Recognition of a HicB-like antitoxin by a helical minibinder

The target is a HicB-like antitoxin domain-containing protein from a Gammaproteobacteria bacterium: MTNYVRLPIALYRGADLNSEYDVTIPDLPNCSTSGETLERALENAKEAALLRMEEIIFCGRTFPELLPIEEHLDNPDYENCSSWAEIDVDISGLKKLRAGKN

The starting binder has 85 residues: LDDLLKEIFIILFYMSERVINRLSEGIEDVEFVIKEIDSEFEFFEKNVKFSDEERDKFKRRLEIHKKELRVLEKKFKRKIRRRKQ

Modelled complex:
């Protein structure tokens, strides 16, 4: 089973206890989301990543290069994140879309 | 029908790129953009026949984009304030 991609994500915890968790996905252009809990933020990140990938394909853009988490750790755009994690996104639907549409 | 959804997604994608660039420069308000996105959905809903499933899928995708813009606005507002101070 190889229809998954692993994406690094930058996690941001809000300034107070009532703030949501924010997530940014460095490999996907401007792909961000949030969640009321860590679990929900991670679930939302998988959904946002898949949607952004579908949009890139629909727009006919070159799919971005996916990099290992180590390539993002020194990027100053993410130096203020609370932690790094990874998510696994099922891309089986994206492969069908490429094969069937264009 | 799938072709129509493809066109709508292309429009949303281009709008997001333009909006994000304007947000990064401090010349756009995310709440105004969200209002415009809602207005575009209402226009499509009145002029395009959606099945209930298609409508719900499109609404969910719009909500994902709105959340994205809100998160990005927080990031850019901090960066802009540092630059101006």
């Amino acid at each position: 089973m190889t229809n998954y991609v692993r994406l690094p994500i930058a996690l941001y915890r809000g300034a107070d206890l009532n703030s949501e968790y924010d997530v940014t996905i460095p490999d996907l252009p401007n792909c961000s989301t949030s969640g009321e809990t860590l679990e929900r933020a991670l679930e939302n990140a998988k959904e946002a990543a898949l949607l952004r990938m579908e949009e890139i394909i629909f727009c006919g853009r070159t799919f971005p290069e996916l990099l290992p988490i180590e390539e993002h750790l020194d990027n100053p755009d993410y130096e203020n994140c609370s932690s790094w994690a990874e998510i696994d996104v099922d891309i089986s639907g994206l492969k069908k879309l490429r094969a069937g549409k264009n | 029908l799938d072709d129509l959804l493809k066109e709508i997604f292309i429009i949303l994608f281009y709008m997001s790129e333009r909006v994000i660039n304007r947000l990064s420069e401090g010349i756009e308000d995310v709440e105004f953009v969200i209002k415009e996105i809602d207005s575009e959905f209402e226009f499509f809903e009145k002029n395009v026949k959606f099945s209930d499933e298609e409508r719900d899928k499109f609404k969910r995708r719009l909500e994902i984009h709105k959340k994205e813009l809100r998160v990005l606005e927080k990031k850019f507002k901090r960066k802009i304030r540092r630059r101006k101070q």

The site spans a target helix, carrying Leu51, Phe58 and Cys59 among charged residues, and neighboring strands carrying Asp22, Ser32, Thr33 and Ser34. Binder helix 1 covers the end of the target helix, while helix 3 runs from that helix across the strands. All structures and outcomes here are predictions, with no experimental measurements behind them. Mutations are always in the binder, and each design is compared with the baseline, the best design so far.

The first design is Ser16Ala + Arg61His. Ser16 has no stable partner, while binder Arg61 lies against target Leu51 and forms a salt bridge with target Glu54. Predicted affinity decreases. Histidine keeps both partners but replaces the bridge with a hydrogen bond, and binder Leu72 loses its contacts; either change may contribute.

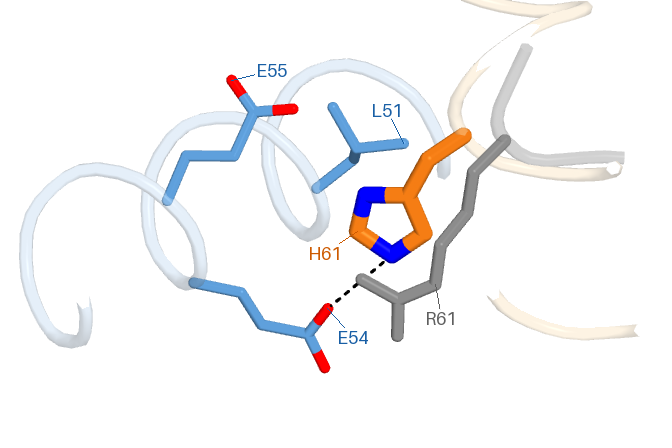
Arg61His beside target Leu51, Glu54 and Glu55, with the old side chain gray, the new one orange and target residues blue. The close-ups each come from a single predicted structure, whose polar contacts are dashed; the text goes by what most predictions agree on, which may be fewer bonds.

Phe13Trp + Lys74Phe alters a helix 1 ring resting on target Glu55, Cys59 and Arg61, and a helix 3 lysine paired with target Asp22. The predicted effect is strongly negative. No reliable binding geometry emerges, so crowding by tryptophan and loss of the charge pair are only possible causes.

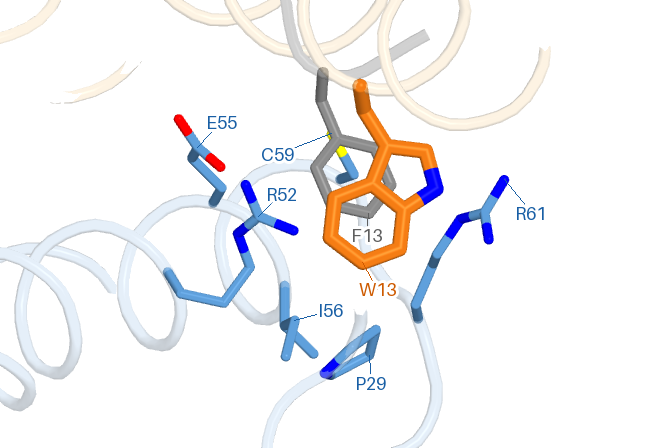
Phe13Trp among target Arg52, Glu55, Ile56, Cys59 and Arg61.

Phe13Gln + Val71Ile changes the same ring and a helix 3 valine seated on target Asp22, Ser32 and Thr33. The pair is expected to reduce affinity. The modelled complex is again uncertain, and added polarity at one position cannot be separated from added bulk at the other.

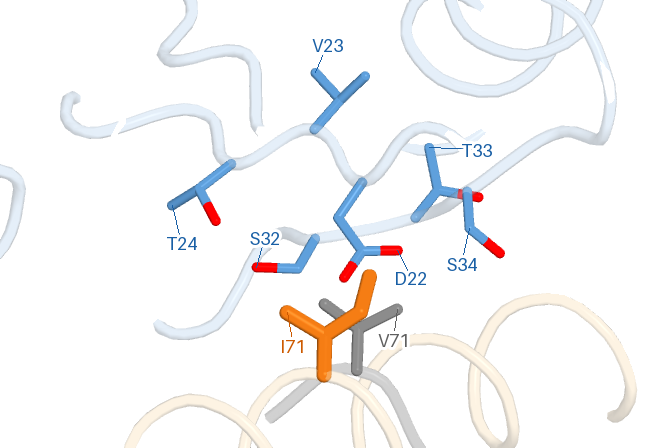
Val71Ile near target Asp22, Ser32 and Thr33.

In Ile10Tyr + Tyr14Arg, on helix 1, the original isoleucine contacts target Phe58 and Cys59, and the original tyrosine grazes target Arg61. This design is predicted to be deleterious. Tyr10 only brushes Cys59 and Arg14 finds no lasting partner, suggesting a loss of nonpolar packing.

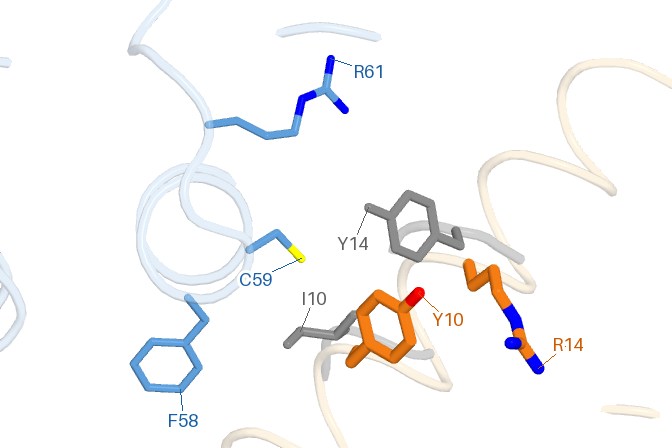
Ile10Tyr + Tyr14Arg with target Phe58, Cys59 and Arg61.

Arg61Tyr + Leu72Met replaces the arginine bridging to target Glu54 and a helix 3 leucine lying on target Asn30 and Ser32. The predicted effect is neutral, and the baseline stands. Tyr61 holds only target Leu51 and Met72 only Ser32, so the salt bridge appears dispensable in this combination.

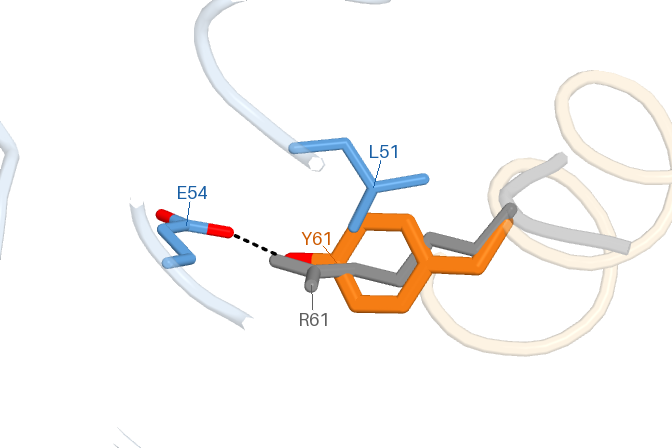
Arg61Tyr beside target Leu51 and Glu54.

The next design is Ile10Glu + Arg61His + Glu68Ser + Lys75Leu. On the target, Ile10 meets Phe58 and Cys59, the binder's arginine meets Leu51 and Glu54, Glu68 pairs with Arg52, and Lys75 skims Asp77 and Tyr78. Predicted affinity increases, and all four mutations enter the baseline.

Glu10 now bridges to target Arg61, His61 hydrogen-bonds to target Glu55, and Leu75 rests on target Tyr12 and Asp22. Ser68 hydrogen-bonds to the backbone of target Asn30 and Ser32, a close approach that plausibly suits a short hydroxyl side chain. No single mutation can be credited, and Arg61His also belongs to an earlier, unfavorable pair.

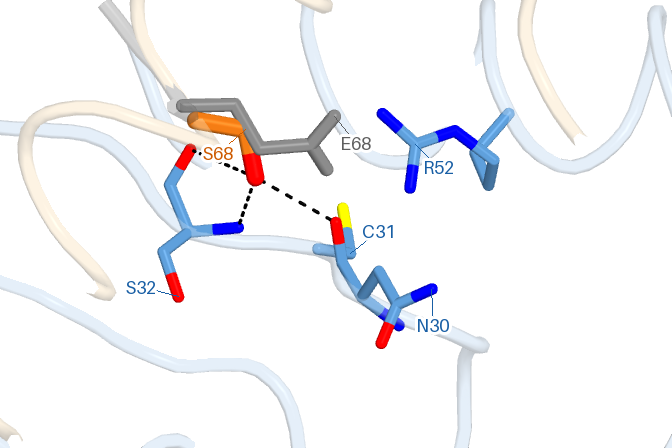
Glu68Ser with target Asn30, Cys31, Ser32 and Arg52.

Glu10Ile + Val71Ala removes the new bridge to target Arg61 and shortens the valine over target Asp22, Ser32 and Thr33. The predicted effect is negative. The binder shifts, Ala71 no longer reaches Asp22, and the start of helix 1 loses contacts with target Phe58 and Cys59, which Ile10 scarcely touches. Either mutation could loosen the fit.

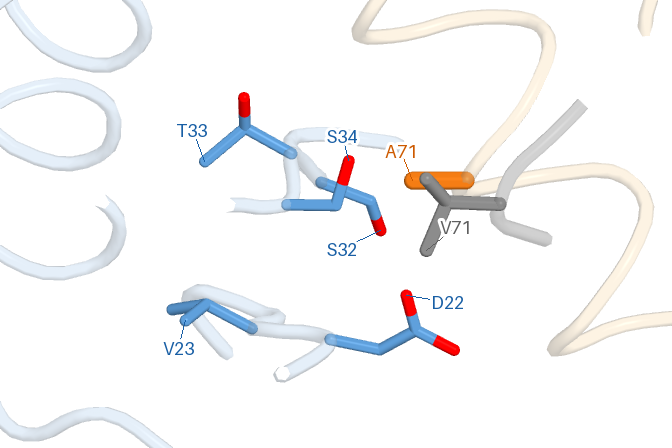
Val71Ala near target Asp22, Ser32 and Thr33.

Val19Pro changes a helix 1 residue with no persistent target contact. It is expected to enhance affinity and is carried forward. Proline makes no such contact either, so the interface does not explain the gain. Because proline usually disturbs helices, a change in helix shape is one possibility.

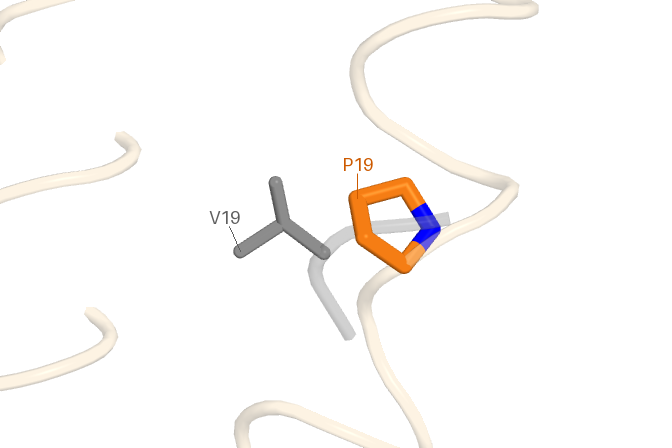
Val19Pro, with no target residue near enough to show.

Arg18Lys + Ile64Val combines a helix 1 position lacking a partner with a helix 3 position against target Ala48 and Leu51. The pair is predicted to be beneficial and joins the baseline. Val64 keeps both contacts and Lys18 gains none. The smaller side chain may fit the target helix more comfortably, though its effect is not isolated.

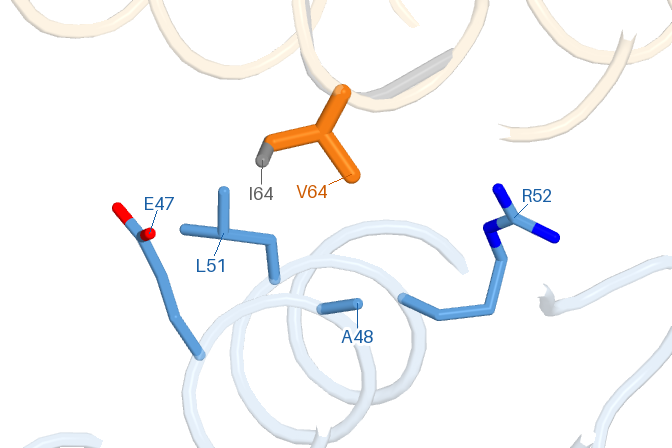
Ile64Val against target Glu47, Ala48, Leu51 and Arg52.

Asp29Thr + Lys67Ile alters a noncontacting loop residue and a helix 3 lysine that hydrogen-bonds to the backbone of target Ser34. Predicted affinity decreases sharply. Ile67 lies on target Thr33 instead, and binder Lys74 loses its packing against target Asp22. The missing hydrogen-bond donor is a likely cause, although the loop change may also matter.

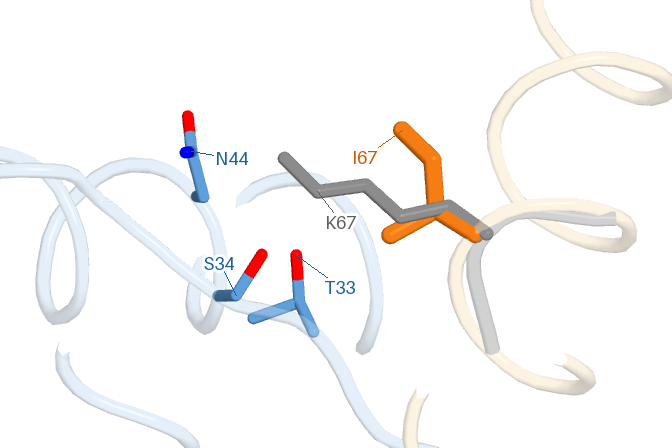
Lys67Ile with target Thr33, Ser34 and Asn44.

In Ser16Ala + Glu63Lys, on helices 1 and 3, neither original residue consistently touches the target. The design is predicted to be strongly deleterious. Ala16 gains a backbone hydrogen bond to target Asn30, binder His65 gains a hydrogen bond to target Arg52, and Lys63 stays free. These contacts do not account for the decline.

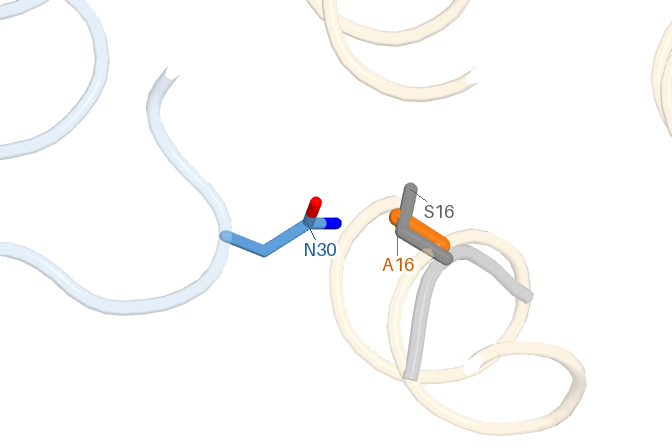
Ser16Ala beside target Asn30.

His65Ala + Leu72Phe replaces a helix 3 histidine hydrogen-bonded to target Glu55 and the leucine on target Asn30 and Ser32. This is expected to reduce affinity greatly. Ala65 loses contact, Phe72 only grazes Ser32, and binder Arg78 leaves target Tyr12. A lost polar bond and a poorly fitting ring may both contribute.

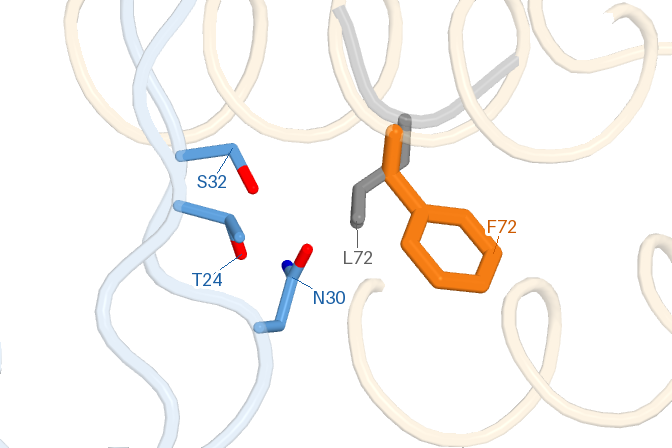
Leu72Phe near target Thr24, Asn30 and Ser32.

Phe13Leu + Ser68Glu changes the ring now surrounded by target Arg52, Glu55, Ile56, Cys59 and Arg61, together with the serine bonded to the target backbone. The predicted effect is markedly negative. Leu13 loses Ile56 and Cys59. Glu68 recovers its bridge to Arg52 but gives up the backbone hydrogen bonds, which may be a poor exchange.

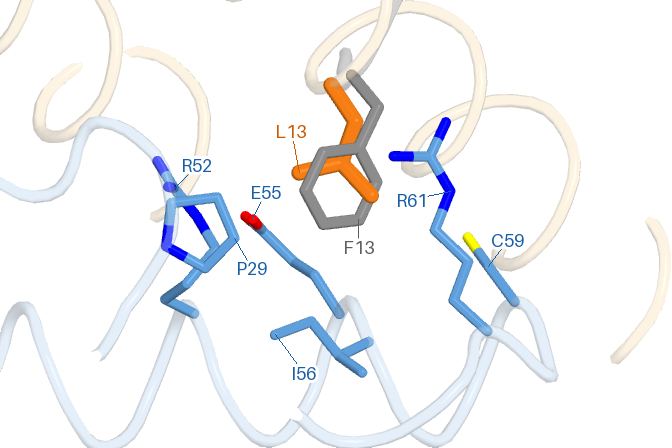
Phe13Leu, from the double mutant, among target Arg52, Glu55, Ile56, Cys59 and Arg61.

Phe13Leu alone replaces the same ring while leaving Ser68 in place. Predicted affinity decreases, though less steeply. Leu13 keeps the ring's partners except target Arg52, so phenylalanine probably fills this surface better. The comparison also suggests that Ser68Glu adds its own cost in the double mutant.

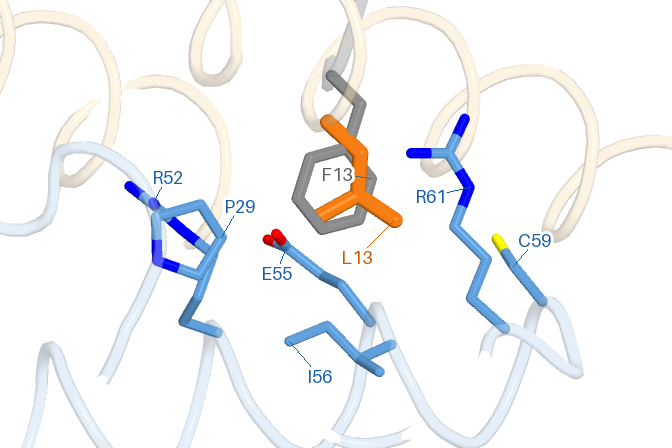
Phe13Leu alone among target Arg52, Glu55, Ile56, Cys59 and Arg61.

Leu1Asn + Lys6Leu alters the free N-terminal residue and a helix 1 lysine touching target Cys59. The predicted effect is positive, and both mutations are retained. Asn1 stays off the target, while Leu6 covers target Phe58 as well as Cys59. A better hydrophobic match is plausible, but the two changes are not tested apart.

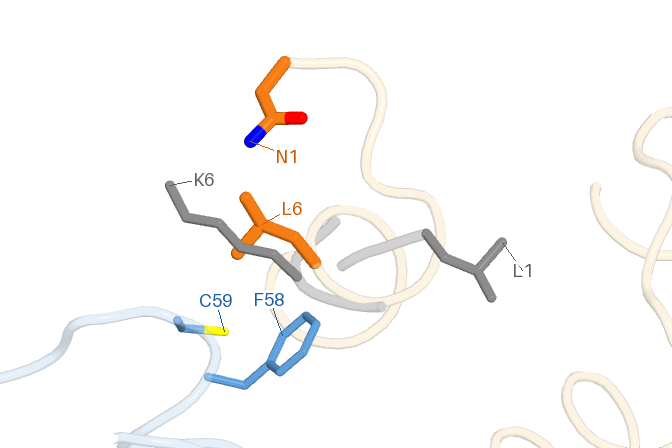
Leu1Asn + Lys6Leu with target Phe58 and Cys59.

Leu72Gln puts an amide in place of the leucine on target Asn30 and Ser32. Predicted affinity decreases substantially. Glutamine touches the same residues, although binder Arg78 again leaves target Tyr12. Burying a polar group without a compensating hydrogen bond may explain the penalty.

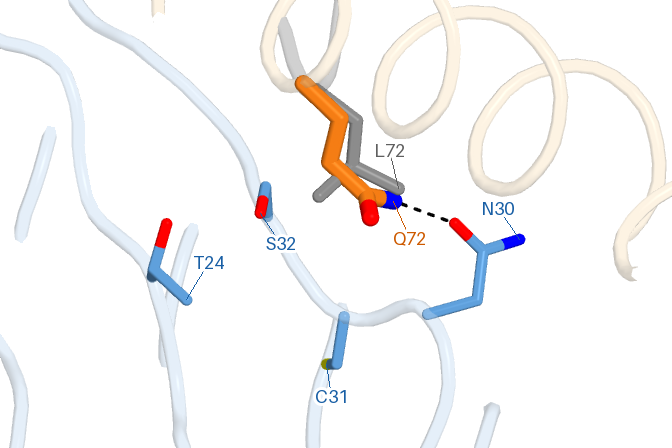
Leu72Gln near target Thr24, Asn30, Cys31 and Ser32.

The best design overall carries Leu1Asn + Lys6Leu + Ile10Glu + Arg18Lys + Val19Pro + Arg61His + Ile64Val + Glu68Ser + Lys75Leu. Its interface is modelled with confidence, and it is predicted to bind far better than the start. Its sequence is: NDDLLLEIFEILFYMSEKPINRLSEGIEDVEFVIKEIDSEFEFFEKNVKFSDEERDKFKRHLEVHKKSLRVLEKLFKRKIRRRKQ

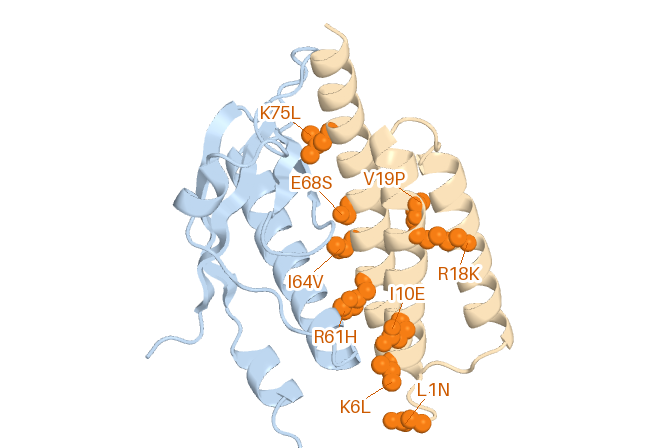
The whole complex, with the target pale blue, the binder pale orange and side chains that differ from the start as orange spheres.

On binder helix 1, the predictions favor nonpolar cover for target Phe58 and Cys59, supplied by Leu5, Leu6 and Phe9, and a phenylalanine at position 13. Glu10 belongs to the favored combination, Glu17 pairs with target Arg61, and Pro19 helps for reasons the contacts leave open.

On binder helix 3, they favor His61 and His65 as hydrogen-bond partners for target Glu55, compact valines at 64 and 71, and leucines at 72 and 75. Lys67 and Ser68 bond to the target backbone, while Lys57, Arg60 and Lys74 complement target Glu54, Glu47 and Asp22, respectively.

The clearest changes to avoid are leucine at 13, glutamine at 72 and, by comparison, glutamate at 68. Paired mutations also argue, less directly, against other replacements of Phe13, resizing Val71, alanine at 16, and removing the hydrogen-bonding groups at 65 and 67.